The target is the signal transduction response regulator propionate catabolism activator N-terminal domain-containing protein of Streptococcus sobrinus.

Target sequence: MMPTVKVLGIAPYRELQQSMSEVSKQFPDIEIDTCLANLDSAKEIVKSVSPHQYDAILSRGGTADLIKDMINIPVIDVSISL

Starting antibody Fv, with heavy (HC) and light (LC) chains each numbered sequentially: VH: EVQLQQSGPELVKPGASVKMSCKASGYTFTNYAIHWNKQSHGKSLEWIGYIIPAVDKIGYNHKFKGKATLTVDKSSSTAYMDVRTLTSEDSAVYYCGRNAHDDESYWGQGTTLTVSS VL: DVLMTQTPLSLPVSLGDQASISCRSSQTLQKSSGFIYLEWYLQKPGQSPKLLIYKVSNRASGVPDRFSGSGSGTDFTLKISRVEAEDLGVYYCFQNEYNPPTFGGGTKLEIK

This is the structural model for those sequences.
């Protein structure tokens, strides 16, 4: 069995949250836990996350820029990719 | 001010289960992980596990998997830990905590569990 | 699991003394870049633990500057420049790099 890649998805709106969930269904080796969070909530959530809990964080634009230096986990900016 | 108020002491018999609570106030409950720790008398602390309410994520120390069960009630800002199949080795003070990697970490006052035959 | 070994187990002091507490991990907590997730806690008699130092050397809010943390790799140190009565209790180091996160065995700071 291949190990599952664990991802935290931080979405500012439901449509992006849903898109992240659909990606998770398409790729059984990737597990995405999603939350709906504005900028302030995103900072609080990332402050509370330990580096062994997730392999990466998915985020959008300004939120991605803000949180990328808060934790040793890579932050992937979906605004650039999409 | 951030507060974590834990339920009172428990005296239980071997083989039973106990469910203890940790009520949070003074912050956005869903945005922070709640961690649980065990401290047996005269010993150091052992990390039990965490729950992240915002994403409904739970992780356990392998030593406590099957022994402890973590839940939350978001509407009451309360975290719970259920400890099953109790033995004398489960006698300890149990702490809930809100951790941050930054300058703030908050702990409840502890719940003393005594398992006595 | 990562073993955190603290020395000494007991540290008797006079008020005003310097104190130094060592913590050694069984695996490196150091990555080539990024934070080292090493913390120090103080548990005073009858109280829950309280955070003193996070990420090796950063003092938590409200912690006096007589407390300092240092170290890298597997070796970490907490220093108290002038011990006060309020500093007495048991000190724990804690690593949060590896699952499960683990505490050291504790160092009791007490009066001679």
């Amino acid at each position: 069995m291949m190990p599952t890649v664990k991802v935290l998805g931080i979405a500012p709106y439901r449509e992006l949250q849903q898109s992240m969930s659909e990606v998770s269904k398409q790729f059984p080796d990737i597990e995405i836990d999603t939350c709906l969070a504005n900028l302030d909530s995103a900072k609080e959530i990332v402050k509370s996350v330990s580096p062994h809990q997730y392999d990466a964080i998915l985020s959008r634009g300004g939120t991605a820029d803000l949180i990328k230096d808060m934790i040793n986990i890579p932050v992937i900016d979906v605004s650039i990719s999409l | 001010e951030v507060q974590l108020q834990q339920s009172g002491p428990e005296l239980v018999k071997p083989g039973a289960s106990v469910k203890m609570s940790c009520k949070a106030s003074g912050y956005t409950f869903t945005n922070y992980a709640i961690h649980w720790n065990k401290q047996s008398h005269g010993k150091s602390l052992e990390w039990i596990g965490y729950i992240i309410p915002a994403v409904d994520k739970i992780g356990y120390n392998h030593k406590f998997k099957g022994k402890a069960t973590l839940t939350v009630d978001k509407s009451s800002s309360t975290a719970y830990m259920d400890v099953r199949t109790l033995t004398s080795e489960d006698s300890a003070v149990y702490y809930c905590g809100r951790n941050a990697h930054d300058d703030e970490s908050y702990w409840g006052q502890g719940t003393t569990l005594t398992v006595s035959s | 699991d990562v073993l955190m070994t603290q020395t000494p187990l007991s540290l008797p002091v006079s008020l005003g003394d310097q104190a130094s507490i060592s913590c050694r991990s069984s695996q490196t907590l150091q990555k080539s870049s990024g934070f080292i997730y090493l913390e120090w806690y103080l548990q005073k008699p009858g109280q829950s633990p309280k955070l003193l130092i996070y990420k090796v050397s950063n003092r938590a809010s409200g912690v006096p500057d007589r407390f300092s943390g240092s170290g890298s790799g597997t070796d970490f140190t907490l220093k108290i420049s002038r011990v006060e009565a309020e500093d007495l209790g048991v000190y724990y180091c804690f690593q949060n790099e590896y699952n499960p996160p683990t505490f050291g065995g504790g160092t009791k700071l007490e009066i001679k």

Every structure and binding outcome described here is computed, and none has been measured.

If we introduce HC Asp102→Glu and LC Phe35→Leu, what we see is far looser predicted binding. Originally, the aspartate rests against target Lys47, while the phenylalanine covers target Met70, Ile71 and Asn72. The mutant cannot be placed reliably, so the loss of aromatic surface is only a possible cause.

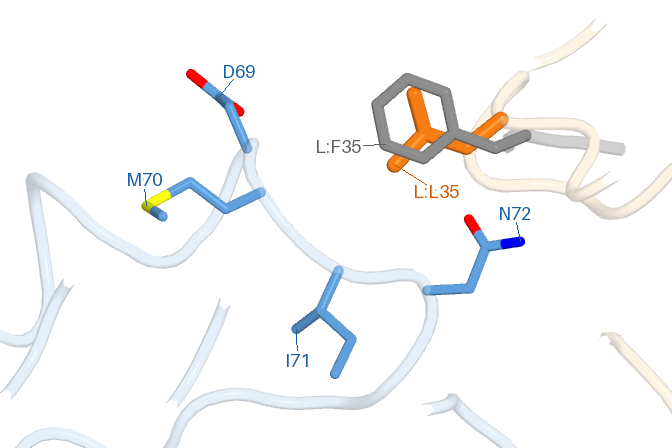
LC Phe35→Leu beside target Met70, Ile71 and Asn72, with the old side chain gray, the new one orange and target residues blue. Here and below, any dashes link polar atoms that lie close in one sampled model; the text goes by what most predictions agree on, which may be fewer bonds.

When HC Val55→Ile and HC His101→Arg are introduced into the incumbent, still the starting design, predicted binding declines sharply. The valine contacts target Asp33 and Cys35, and the histidine residue hydrogen-bonds to the backbone of target Lys47 and Val49. Both replacements are larger and might crowd these sites, but no dependable complex emerges to show this.

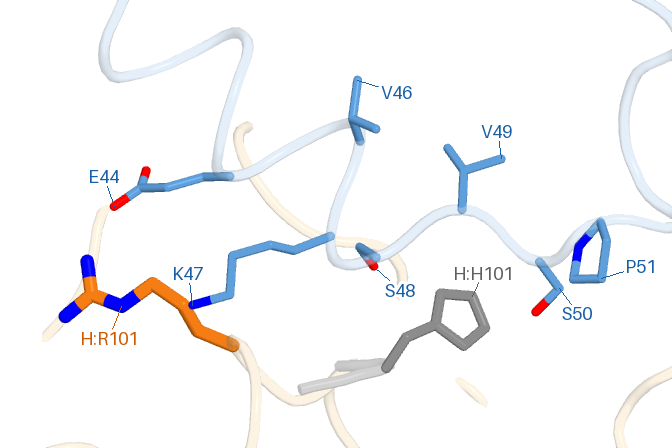
HC His101→Arg, laid onto the earlier pose, near target Lys47, Val49 and Ser50.

With the incumbent as the baseline, HC Ala54→Tyr and LC Tyr37→Leu greatly lower computed affinity. The alanine meets target Ile45, while LC Tyr37 lies against target Pro51 and hydrogen-bonds to the Asn72 backbone. A leucine side chain cannot form that bond, although the uncertain new pose leaves either mutation suspect.

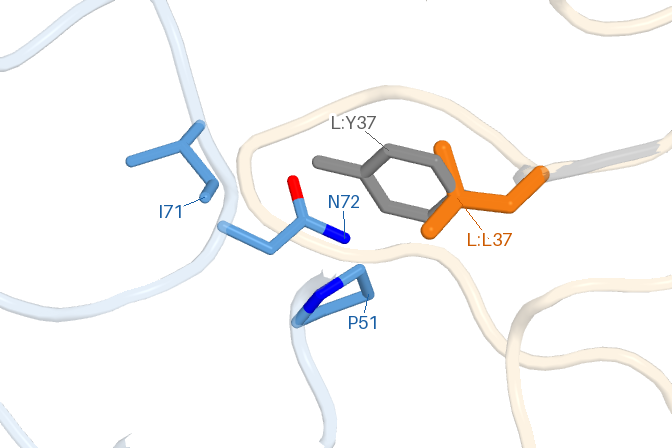
LC Tyr37→Leu, superimposed on the earlier pose, with target Pro51, Ile71 and Asn72.

When HC Asn31→Arg and HC Tyr50→Phe are applied, contact with the target is expected to weaken greatly. The asparagine hydrogen-bonds to Ser41 and Glu44 on a target helix, and the tyrosine leans on target Gln53. Arginine may be too long for this polar site, but its contacts are unresolved.

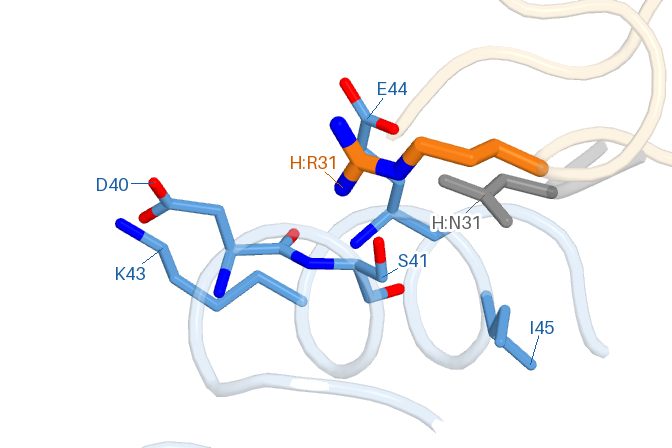
HC Asn31→Arg, laid onto the earlier pose, beside target Ser41, Glu44 and Ile45.

If we introduce HC Tyr32→Ile and HC Ile52→Tyr, modelled binding becomes much looser. The former removes a ring from target Glu44 and Ser48; the latter adds one where isoleucine only grazes target Val49, Gln53 and Tyr54. Without a trustworthy pose, the cause remains open.

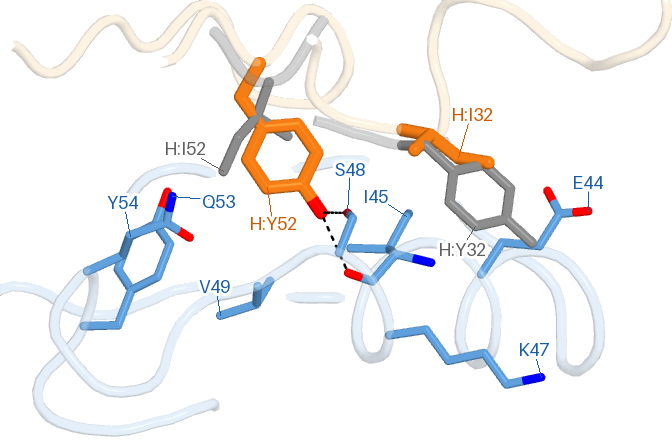
HC Ile52→Tyr and HC Tyr32→Ile among target Glu44, Ser48, Val49, Gln53 and Tyr54.

When HC Tyr32→Trp and HC His101→Ile enter the incumbent, predicted binding improves. Tryptophan retains the packing against target Glu44 and Ser48, reaches Lys47 and adds a hydrogen bond to Glu44. Isoleucine gives up the bond to target Val49 but preserves the backbone pairing with Lys47 and settles against Lys47 and Ile71. Broader coverage around this lysine plausibly outweighs the losses, which include HC Lys57 packing against target Tyr54. Both mutations are carried forward.

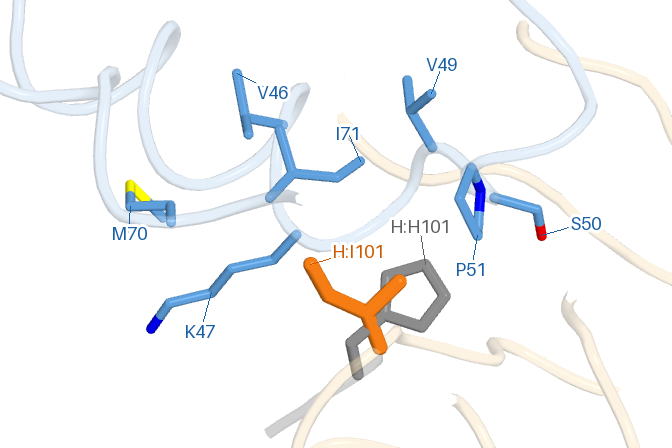
HC His101→Ile with target Lys47, Val49, Ser50 and Ile71.

Against this new baseline, HC Asn31→Asp and LC Lys55→Met sharply lower predicted affinity. Aspartate would replace a hydrogen-bond donor with a negative charge beside target Glu44, whereas the lysine merely brushes target Met70. Repulsion is a reasonable inference, though the design has no reliable pose.

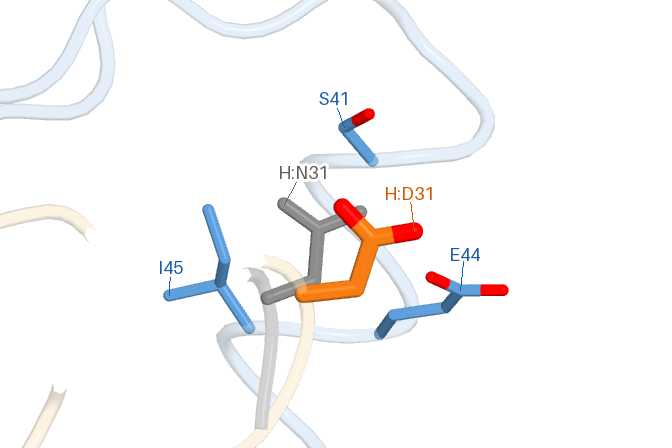
HC Asn31→Asp, overlaid on the earlier pose, with target Ser41, Glu44 and Ile45.

When HC Asn31→Ile and HC Ala33→Ser are applied, binding is expected to weaken. Isoleucine lies against target Ser41, Glu44 and Ile45 without the asparagine's hydrogen bonds, a likely cost. Serine bonds to the backbone of target Ser48, a residue that alanine engaged through its own backbone. HC Lys57 regains target Tyr54, but HC Ala54 loses target Ile45.

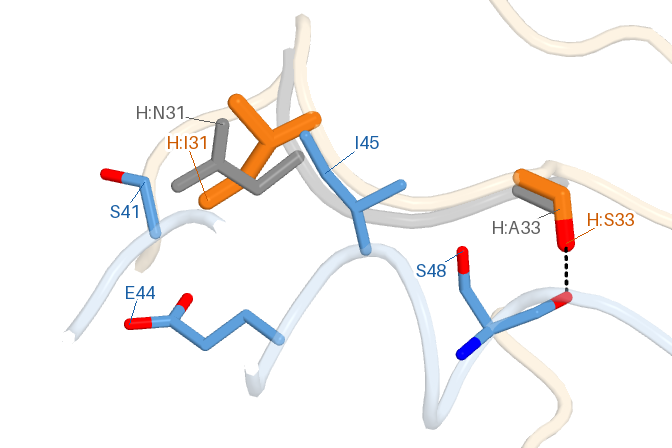
HC Asn31→Ile and HC Ala33→Ser alongside target Ser41, Glu44, Ile45 and Ser48.

If we introduce HC Tyr50→Phe and LC Tyr37→Pro, we see far looser computed binding. Phenylalanine keeps the ring that contacts target Gln53, while proline removes the side chain serving target Pro51 and Asn72 and may distort the loop. The new arrangement is too uncertain to apportion blame.

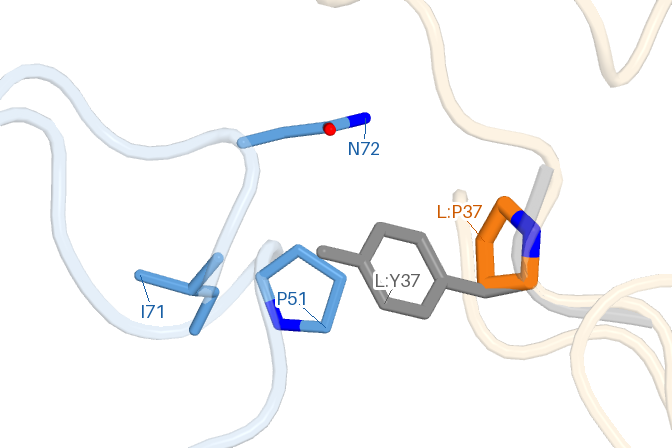
LC Tyr37→Pro, laid onto the earlier pose, near target Pro51, Ile71 and Asn72.

When HC Asn31→Glu and HC Ala100→Leu are introduced into the incumbent, predicted binding declines steeply. Glutamate keeps the hydrogen bond to target Ser41 but loses that to the like-charged Glu44. Leucine meets target Ser48, where alanine only skimmed Lys47, and neighbouring HC Ile101 loses both its backbone pairing and its packing with target Lys47. Charge repulsion and a displaced loop may both contribute.

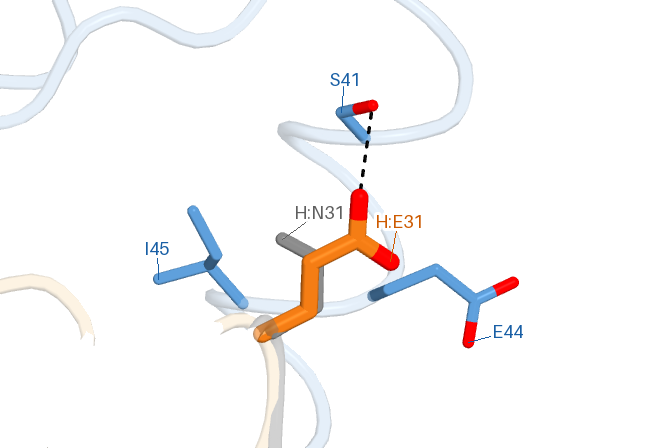
HC Asn31→Glu beside target Ser41, Glu44 and Ile45.

With the incumbent as the baseline, HC Ile52→Leu and LC Asn96→Asp raise modelled affinity. Leucine, like isoleucine, makes only marginal contact, and aspartate preserves the hydrogen bonds to target Ser50 and His52. A carboxylate may accept these more strongly, but the contacts do not clearly explain the gain, especially as LC Pro101 loses its packing against target His52. Both mutations are retained.

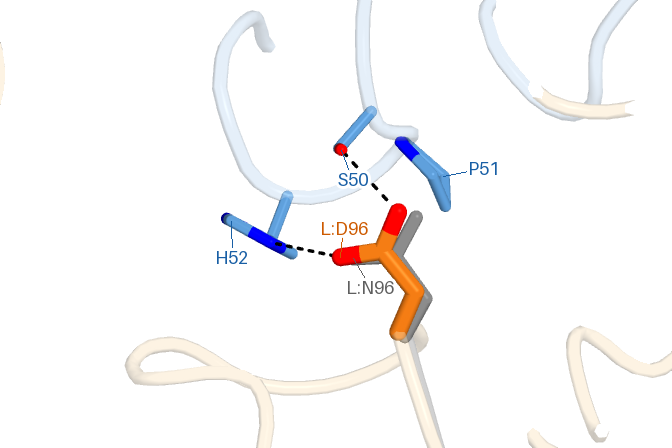
LC Asn96→Asp with target Ser50, Pro51 and His52.

When LC Tyr37→Phe and LC Tyr98→Phe are applied, contact with the target is predicted to weaken. LC Phe37 keeps target Pro51 but loses both packing and hydrogen bonding at Asn72, while either ring at LC 98 scarcely reaches target His52. HC Ile101 also leaves target Ile71. A new hydrogen bond from HC Tyr50 to target Gln53 apparently does not compensate.

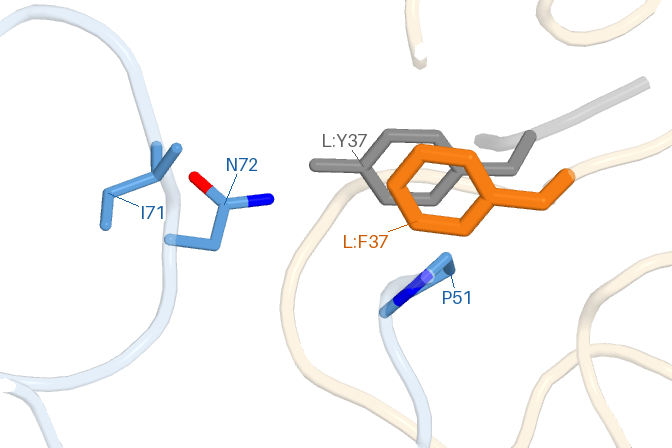
LC Tyr37→Phe facing target Pro51, Ile71 and Asn72.

If we introduce HC Pro53→Ile and HC Ala54→Ile, what we see is tighter predicted binding. HC 53 makes no persistent contact before or after, but HC Ile54 extends alanine's contact with target Ile45 to Cys35. HC Leu52 now nestles against target Val49 and Tyr54, and HC Lys57 gains target Tyr54 while losing a salt bridge to target Glu31. The larger side chain and the removal of proline may together fit this loop to a hydrophobic patch. This design becomes the incumbent.

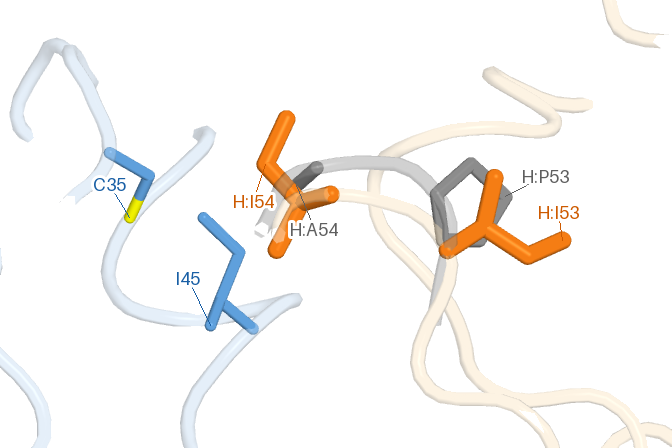
HC Ala54→Ile and HC Pro53→Ile with target Cys35 and Ile45.

When LC Phe35→Trp and LC Tyr37→Phe are introduced, computed binding holds roughly steady. Tryptophan reaches target Pro51 and exchanges packing against Met70 for a hydrogen bond to its backbone. LC Phe37 again loses target Asn72, and HC Lys57, HC Ile101 and LC Pro101 each shed some packing. Gains and losses may cancel, and the incumbent stays.

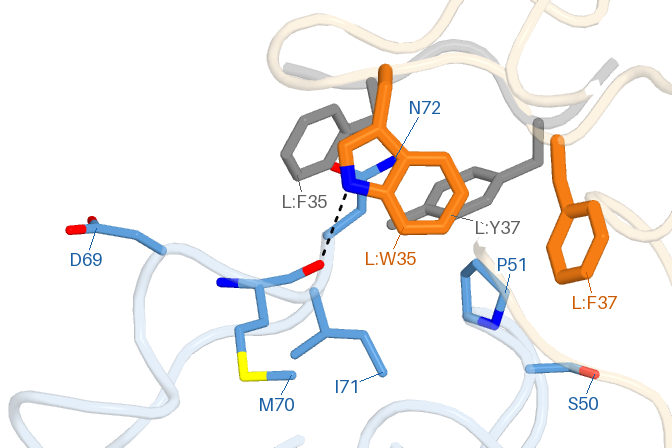
LC Phe35→Trp and LC Tyr37→Phe near target Pro51, Met70, Ile71 and Asn72.

Relative to the incumbent, HC Lys57→Arg and LC Ser33→Thr keep predicted affinity near baseline. Lysine forms a salt bridge with target Asp33 and touches Tyr54, but sits near the positive target Lys6. Arginine bridges target Glu31 and Asp33 without the Tyr54 contact, perhaps an even trade. Threonine loses serine's faint contact with target Asn72. Neither mutation is kept.

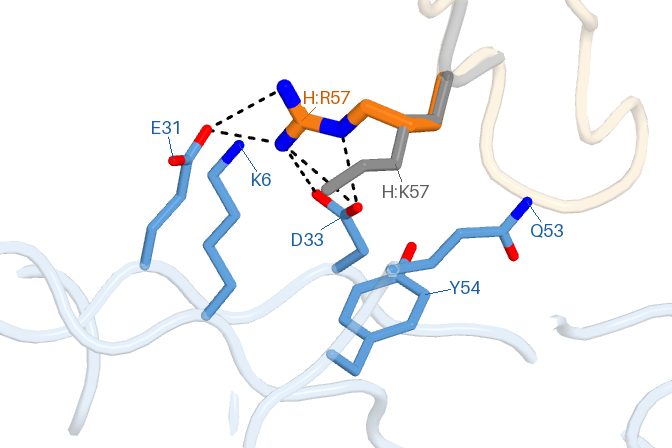
HC Lys57→Arg among target Lys6, Glu31, Asp33 and Tyr54.

When LC Gly34→Val and LC Lys55→Thr are applied, binding is expected to weaken. Valine, like glycine, only grazes target Asn72, and threonine loses lysine's slight contact with target Met70. The cost may be indirect, since HC Trp32 loses target Ser48 and HC Ile101 loses target Ile71.

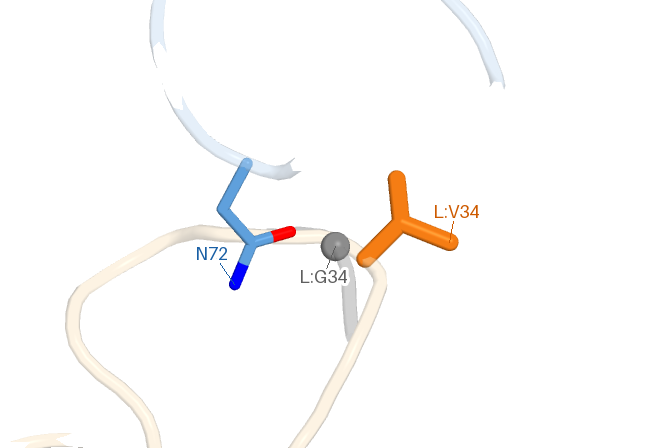
LC Gly34→Val beside target Asn72.

If we introduce LC Tyr98→Leu and LC Asn99→Gly, modelled binding is essentially steady. LC 98 remains at the fringe of target His52, and glycine gives up most of asparagine's contact there. HC Trp32 loses packing against target Ser48, as does LC Phe35 against target Ile71 and Asn72. The contacts do not explain this tolerance, and the incumbent is unchanged.

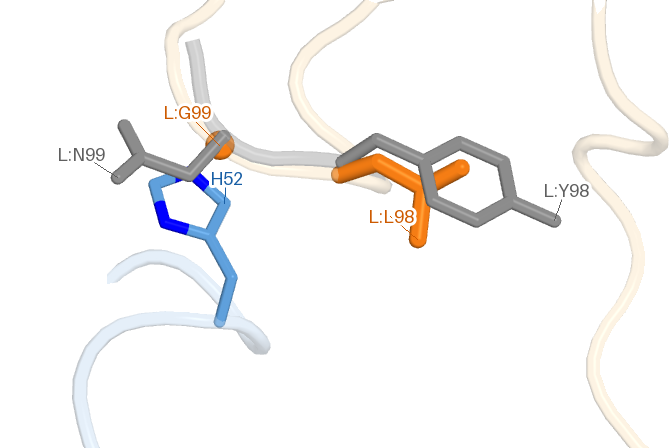
LC Asn99→Gly and LC Tyr98→Leu with target His52.

The best design overall carries HC Tyr32→Trp, Ile52→Leu, Pro53→Ile, Ala54→Ile and His101→Ile, together with LC Asn96→Asp. It is predicted to bind far better than the starting design, through a confidently modelled interface.

Final sequence: VH: EVQLQQSGPELVKPGASVKMSCKASGYTFTNWAIHWNKQSHGKSLEWIGYILIIVDKIGYNHKFKGKATLTVDKSSSTAYMDVRTLTSEDSAVYYCGRNAIDDESYWGQGTTLTVSS VL: DVLMTQTPLSLPVSLGDQASISCRSSQTLQKSSGFIYLEWYLQKPGQSPKLLIYKVSNRASGVPDRFSGSGSGTDFTLKISRVEAEDLGVYYCFQDEYNPPTFGGGTKLEIK

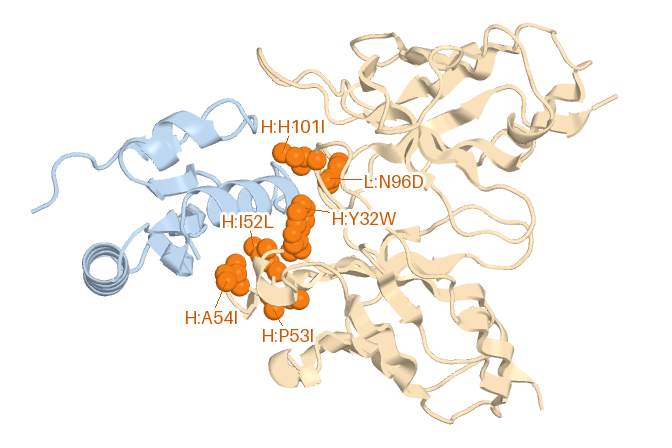
The final complex, with the target pale blue, the binder pale orange and side chains differing from the start as orange spheres.

Along the target helix, the predictions favor a small neutral amide at HC 31 for target Ser41 and Glu44, and a large aromatic hydrogen-bond donor at HC 32. Target Lys47 is best served by an aliphatic HC 101 that preserves backbone pairing, with HC Asp102 and Glu104 supplying salt bridges. Branched hydrophobic residues at HC 52 to 54 suit the patch of target Cys35, Ile45, Val49 and Tyr54, and either lysine or arginine at HC 57 suits target Asp33. The preferred light chain has an aromatic ring at LC 35, a tyrosine at LC 37 bonding to the target Asn72 backbone, and aspartate at LC 96 facing target Ser50 and His52.

The predictions disfavor designs that place charged or aliphatic residues at HC 31, add bulk at HC 100 or LC 34, or remove the rings at HC 32, LC 35 or LC 37. Because every mutation is made alongside another, these preferences are inferences from pairs rather than effects established for single residues.